Mutations in a nanobody designed against a DUF1330 protein

The target is the DUF1330 domain-containing protein from Noviherbaspirillum pedocola.

Target sequence: MPNAYVVGKISVKDERKWVEYRNQVPATIAPWGGEVVFRGKKASDFAKENPYTDIVVIRFPSIEAAKAWEASPAYQSIIPLRQEAAEVMLTAYQA

Starting nanobody (VHH), numbered sequentially along the chain: QVQLQESGGGLVQAGGSLRLSCAASGSIGSIGAMGWYRQAPGKQRELVAVIDGGVIYYADSVKGRFTISRDNAKNTVYLQMDSLRPEDTAVYYCNAVLAENLATVYWGQGTQVTVSS

Modelled complex:
Amino acid sequence: MPNAYVVGKISVKDERKWVEYRNQVPATIAPWGGEVVFRGKKASDFAKENPYTDIVVIRFPSIEAAKAWEASPAYQSIIPLRQEAAEVMLTAYQA
Amino acid sequence: QVQLQESGGGLVQAGGSLRLSCAASGSIGSIGAMGWYRQAPGKQRELVAVIDGGVIYYADSVKGRFTISRDNAKNTVYLQMDSLRPEDTAVYYCNAVLAENLATVYWGQGTQVTVSS
Repeated sequence: MPNAYVVGKISVKDERKWVEYRNQVPATIAPWGGEVVFRGKKASDFAKENPYTDIVVIRFPSIEAAKAWEASPAYQSIIPLRQEAAEVMLTAYQA
Repeated sequence: QVQLQESGGGLVQAGGSLRLSCAASGSIGSIGAMGWYRQAPGKQRELVAVIDGGVIYYADSVKGRFTISRDNAKNTVYLQMDSLRPEDTAVYYCNAVLAENLATVYWGQGTQVTVSS
């Protein structure tokens, strides 16, 4: 079963709300088998500009699990907070 | 504090059925996601099924054979396991997240399921 990876590219607008959002994400992903496998801040752009300053990568056991997580009431309930906290590009990739 | 207690495990022959239950108790608000994981000897714990509201997920290895459901009034999640195979042998754990407090995932202590040929 191929893993899926949800990649978040992030530009924070409100640091306090971002911390509040980020602290809730692990409990929303864990029931669906999700695990944060990487977090980082942009150091350099090597080709073309990436307007986002931060990245998070979440591994799921399948693309179906990642889609179920995104649709889940628990995650959906914190999307308004996410939108106030940051500009986020959130994309699922299948390995 | 929230406690999860699994029940319904046991020994069953291949092709048989079992129904697992997991009841949540303690200082419960609203329960959000509830799910089942399993761990066979020498293997990593793997996701089996999850339910949160109308959203349900099954691992490919159990689709069509296992059914997750829940009774919100009892804060209980069920796993109906049909057409059991020896490879379904594992300790089955339930977990839960509270809808109002997304900081903690709660885990049960597990119930053994053994499927003999």

All structures and outcomes here are computed predictions, untested by experiment.

In the Leu102Arg design, the predicted interaction with the target is weakened. Leu102, in the binder's CDR3, rests against target Gln24 and Thr28. Arginine finds no lasting partner, and binder Val105 also loses target Ala27. A long, charged side chain seems a poor substitute for leucine's nonpolar packing. The starting design remains the incumbent.

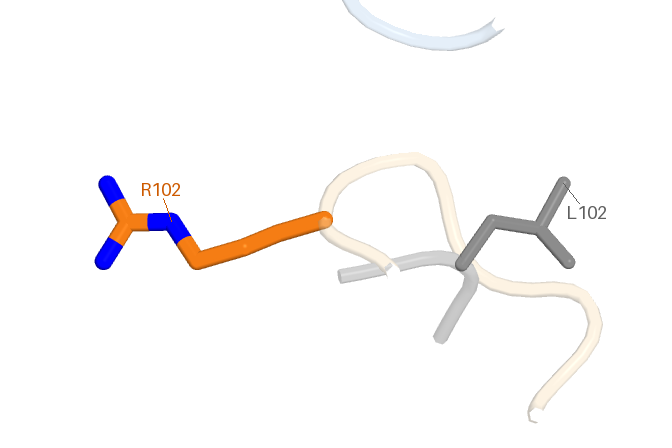
Leu102Arg, with the old side chain gray, the new one orange and no target residue (blue in other views) near enough to be drawn. In every panel, a dashed line is a polar contact in that particular model; only those that persist from model to model count as bonds in the text.

Leu102Phe is examined next, and predicted binding is diminished. Phenylalanine keeps target Gln24 and Thr28 and also reaches Ala74 and Ile78. The contacts alone do not explain the loss, though the rigid ring may fit less comfortably between these helices. Leucine stays.

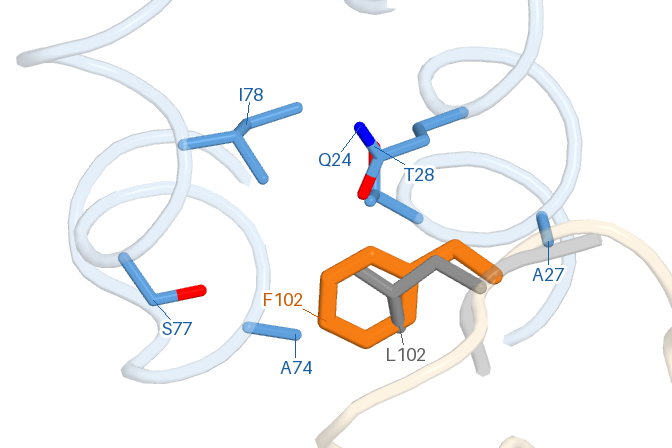
Leu102Phe with target Gln24, Thr28, Ala74 and Ile78.

Against the incumbent, Tyr57Asn is predicted to be far worse. In CDR2, Tyr57 lies against target Trp32, Glu64 and Ala65 and hydrogen bonds to Ser62. The shorter asparagine retains only Trp32 and Ala65. Losing nonpolar bulk beside the tryptophan is a plausible cost, and the mutation is dropped.

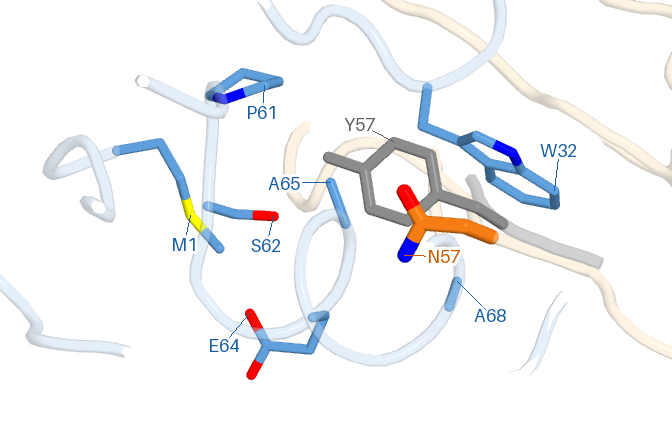
Tyr57Asn with target Trp32, Ser62, Glu64 and Ala65.

In the Val55Leu design, the modelled interaction is greatly weakened. This CDR2 valine sits against target Trp32, Ala68 and Ala71, whereas leucine meets Ala71 and Ser72. Binder Asp52 also loses its hydrogen bond to the backbone of target Ala74. The longer side chain probably cannot use valine's niche and disturbs the loop, so valine is kept.

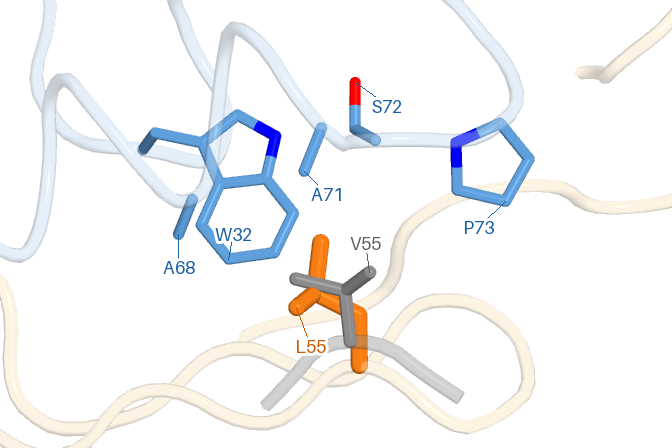
Val55Leu with target Trp32, Ala68, Ala71 and Ser72.

The next mutation is Val97Ile, and predicted binding is enhanced. Both side chains at this CDR3 position contact target Ala27 and Pro31. Isoleucine keeps valine's branching and adds one carbon, which may fill the space over this nonpolar patch more snugly. This design becomes the incumbent.

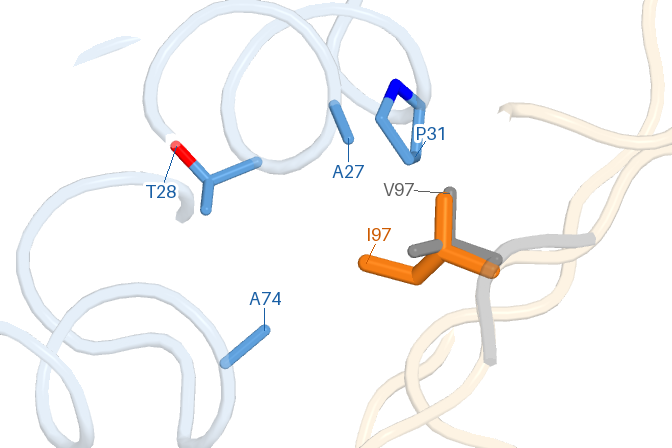
Val97Ile with target Ala27, Thr28 and Pro31.

Compared with the incumbent, Gly53Asn is predicted to be worse. Like the CDR2 glycine it replaces, asparagine only grazes target Pro73, while neighbouring binder Asp52 loses its bond to the backbone of target Ala74. The loop may rely on a backbone shape that glycine adopts most easily. Glycine is retained.

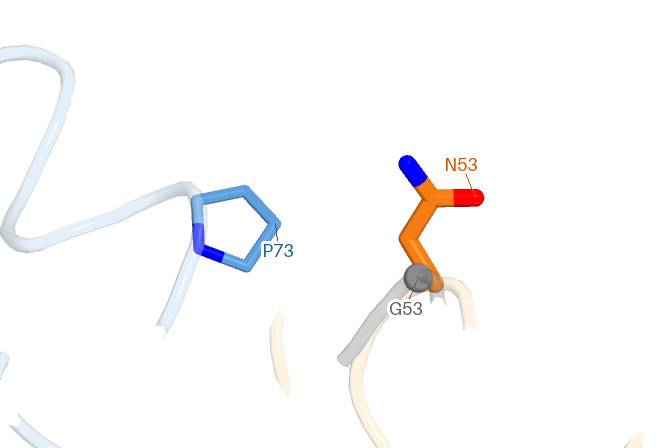
Gly53Asn beside target Pro73.

In the Gly53Trp design, the computed interaction is much weaker. Tryptophan turns a glancing contact with target Pro73 into full packing, so the contacts do not account for the result. Any gain from the ring is perhaps outweighed by the loss of glycine's backbone freedom. The incumbent stands.

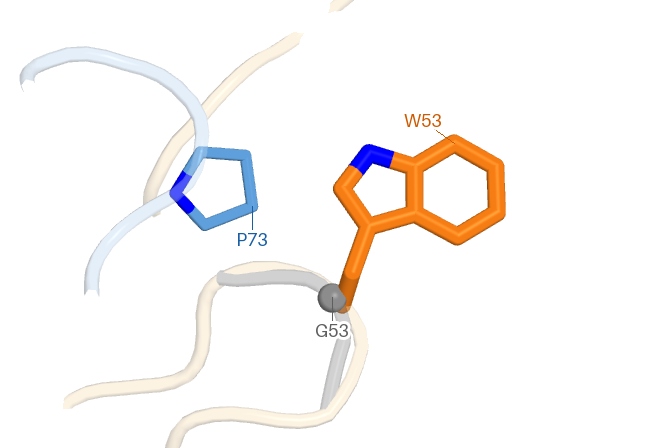
Gly53Trp beside target Pro73.

Here Asp52Asn is examined, and predicted binding is sharply diminished. In the incumbent, this CDR2 aspartate touches target Trp32, Ser72 and Pro73 and hydrogen bonds to the Ala74 backbone. With asparagine, the binder cannot be placed reliably. The two side chains are similar in size, which suggests that the negative charge matters: a carboxylate suits the exposed backbone NH groups at the start of a helix. Aspartate stays.

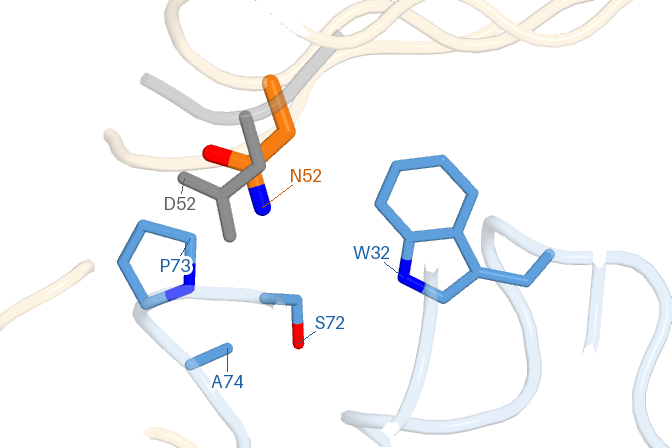
Asp52Asn with target Trp32, Ser72, Pro73 and Ala74.

Together, Tyr57Phe, Leu102Met and Val105Leu are predicted to be worse than the incumbent. Phe57 keeps tyrosine's packing partners but lacks the hydroxyl that bonds to target Ser62. In CDR3, position 102 trades target Gln24 for Thr28 and Ala74, and position 105 trades target Ala27 for Ala30. Binder Val55 gains target Ser72. The loss cannot be assigned to one mutation, and none is kept.

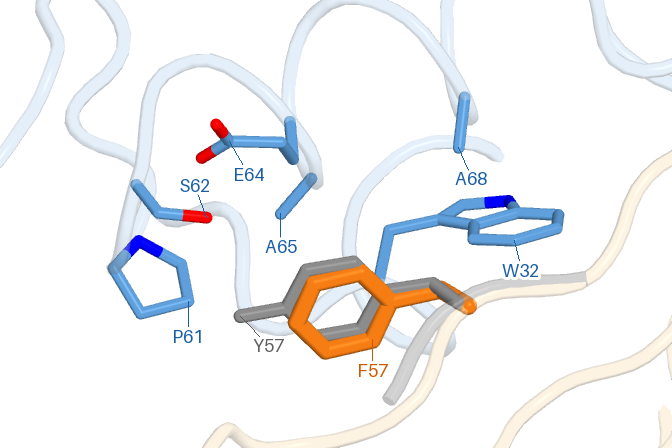
Tyr57Phe with target Trp32, Ser62, Glu64 and Ala65.

In the design combining Ala33Ser, Leu102Ile and Val105Arg, the predicted interaction is greatly weakened. Beforehand, Ala33 in CDR1 meets target Pro31, while binder Leu102 and Val105 meet target Gln24 and Ala27, respectively. Afterwards there is no dependable model of the complex. Polar groups facing proline and alanine may be unwelcome, but the effects cannot be separated. All three are discarded.

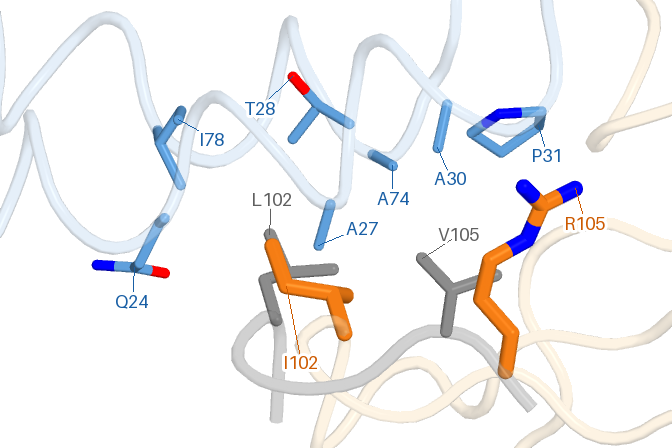
Leu102Ile and Val105Arg with target Gln24, Ala27, Thr28 and Ala30.

Val50Leu, Asp52Ser and Leu102Asp are examined together, and predicted binding falls steeply. Binder Val50, in CDR2, normally covers target Pro31 and Trp32. This design enlarges it, removes the carboxylate that bonds to target Ala74, and puts a charge where leucine meets target Gln24. Any of these could contribute, and the binder's placement is too uncertain to read new contacts. The incumbent is unchanged.

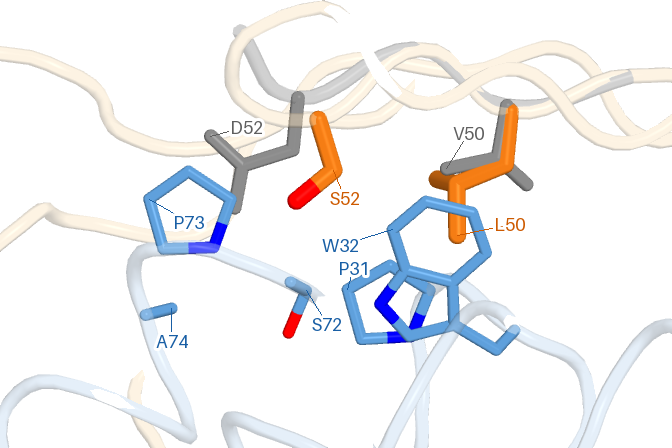
Asp52Ser and Val50Leu overlaid on the incumbent's pose, with target Pro31, Trp32, Pro73 and Ala74.

Against the incumbent, Ala103His is predicted to be better. This CDR3 alanine only brushes target Ala27, whereas histidine reaches Asn23 and Gln24. A larger, polar ring plausibly suits these amide side chains and extends the interface along the helix. His103 is carried forward with Ile97.

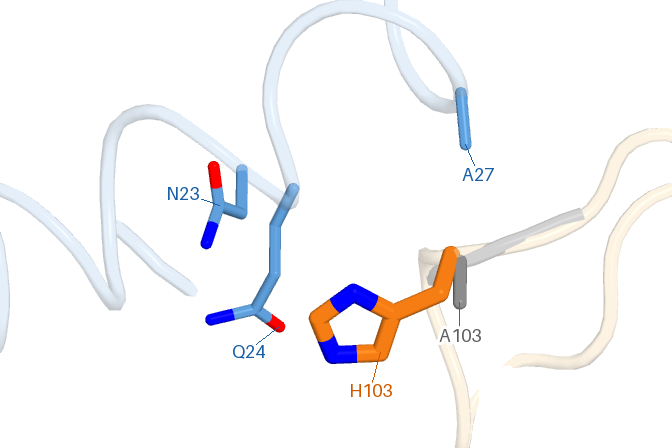
Ala103His with target Asn23, Gln24 and Ala27.

In the design with Ile56Thr, Tyr57Leu and Asn95Leu, the modelled interaction is strengthened. Thr56 in CDR2 lightly touches target Trp32, where isoleucine has no stable contact. Leu57 keeps target Trp32, Glu64 and Ala65 while giving up the bond to Ser62. In CDR3, Asn95 only skims target Ala30 and Pro31, but Leu95 settles against Pro31, as does binder Tyr37. Binder His103 loses target Gln24. Better burial of the proline may explain the gain, although no mutation is isolated. All three enter the incumbent.

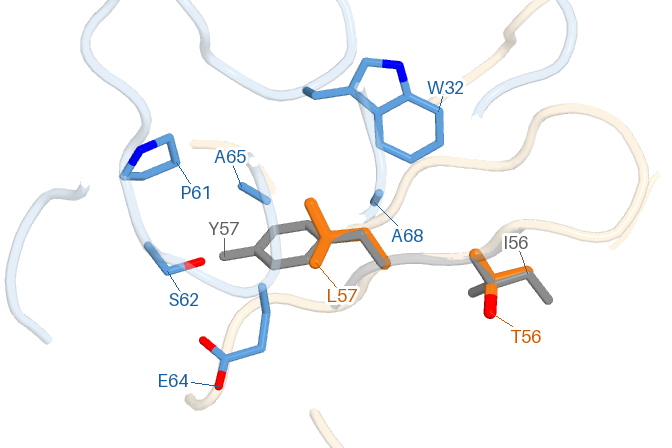
Tyr57Leu and Ile56Thr with target Trp32, Ser62, Glu64 and Ala65.

Next comes Leu102Gly, which greatly diminishes predicted binding. Leu102 now bridges target Gln24 and Ala74, while glycine makes only faint contact with Gln24 and Ala27. Binder Ile97 loses target Ala27, and binder His103 shifts from target Asn23 to Thr28. Leucine thus appears to hold CDR3 in position as well as supplying contacts, and it is retained.

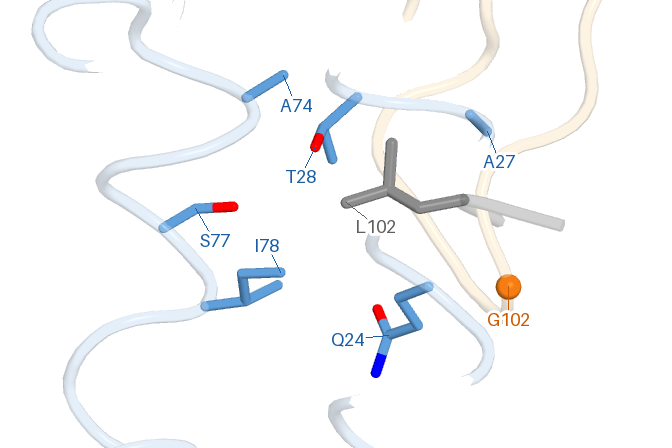
Leu102Gly with target Gln24, Ala27, Thr28 and Ala74.

Relative to the incumbent, the combination of Leu57Tyr, Leu95Asn and His103Leu is predicted to be worse. Tyr57 recovers its bond to target Ser62, and Leu103 touches target Gln24 as well as Asn23. However, Asn95 scarcely reaches target Pro31, and binder Tyr37 loses both its packing on that proline and its hydrogen bond to the proline's backbone. This fits the idea that covering Pro31 matters, without proving it. None of the three is adopted.

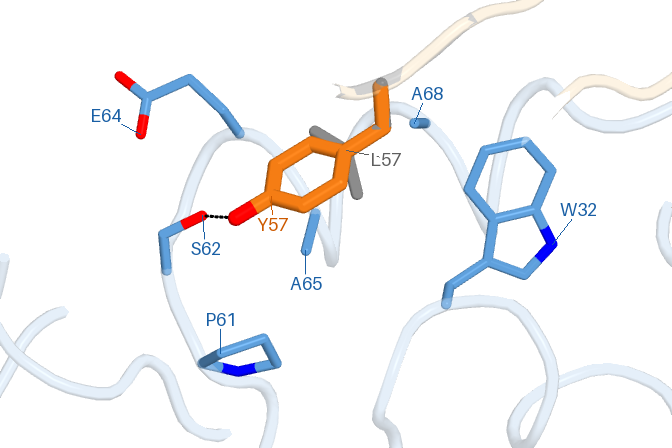
Leu57Tyr with target Trp32, Ser62, Glu64 and Ala65.

In the Gly53Tyr, Thr56Met and Thr104Leu design, the predicted interaction is much weakened. Binder positions 53 and 104 still only graze target Pro73 and Ala27, respectively, and Met56 loses the light touch on target Trp32. Binder Asp52 loses its bond to target Ala74, and binder Ile97 leaves target Ala27. Replacing Gly53 is a likely contributor, given the single mutations there, but the others may share the cost. The incumbent holds.

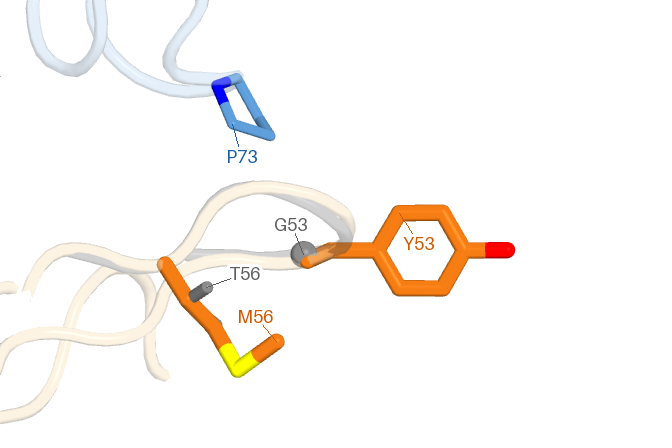
Gly53Tyr and Thr56Met with target Pro73.

Here Val50Thr, Asp52Asn and Leu102Ile are examined, and expected binding is severely diminished. No trustworthy arrangement of the complex emerges. Threonine adds a hydroxyl where valine covers target Pro31 and Trp32, and isoleucine reshapes the side chain spanning target Gln24 and Ala74. Asp52Asn has a similarly large effect alone and may be sufficient, so little can be concluded about the other two. All are dropped.

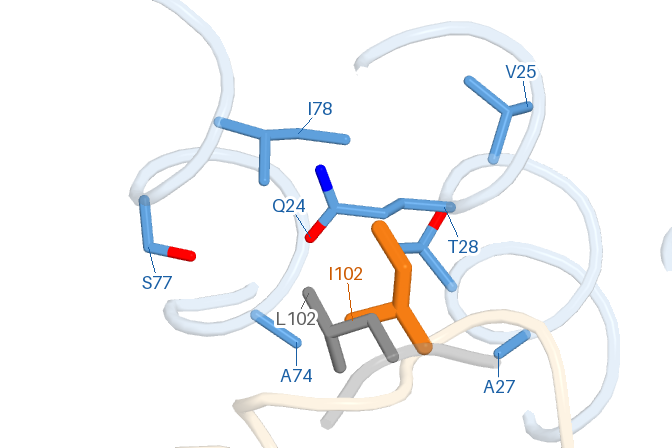
Leu102Ile overlaid on the incumbent's pose, with target Gln24, Thr28, Ala74 and Ile78.

Against the incumbent, Leu57Ile, Leu95Gln and Leu102Tyr together are predicted to be far worse. They change the branching beside target Trp32, put an amide beside target Pro31, and introduce a large ring where leucine meets target Gln24 and Ala74. The binder has no reliable placement, so the cause remains unresolved, and the three leucines stay.

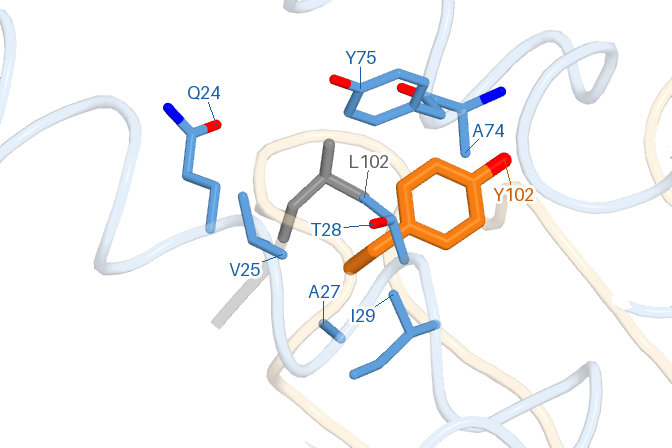
Leu102Tyr overlaid on the incumbent's pose, with target Gln24, Thr28, Ala74 and Tyr75.

The best design overall carries Ile56Thr, Tyr57Leu, Asn95Leu, Val97Ile and Ala103His. It is predicted to bind far better than the starting nanobody, and its interface is modelled with confidence.

Final sequence: QVQLQESGGGLVQAGGSLRLSCAASGSIGSIGAMGWYRQAPGKQRELVAVIDGGVTLYADSVKGRFTISRDNAKNTVYLQMDSLRPEDTAVYYCLAILAENLHTVYWGQGTQVTVSS

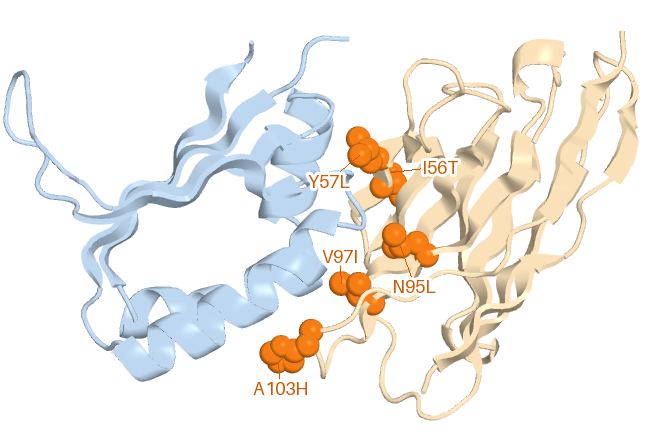
The final complex, with the target pale blue, the binder pale orange and the side chains that differ from the start as orange spheres.

The predictions favor a binder that surrounds target Pro31 and Trp32 with closely fitting nonpolar side chains. Binder Ala33, Val50, Leu95 and Ile97 cover the proline, while binder Leu47, Val50, Val55 and Leu57 meet the tryptophan. Framework Tyr37 adds hydrogen bonds to the backbone of target Ala30, Pro31 and Gly33, although it is never varied. Position 57 appears to need nonpolar bulk more than a bond to target Ser62.

Elsewhere in CDR2, the predictions favor aspartate at 52 facing the backbone of target Ala74, glycine at 53 and the compact valine at 55. In CDR3, they favor isoleucine over valine at 97, leucine at 102, and histidine over alanine at 103, where it reaches target Asn23. They argue against neutralizing Asp52, adding a side chain at 53, lengthening Val55, making 57 small and polar, or making 102 charged, aromatic or glycine. Extra contacts alone do not ensure better predicted binding.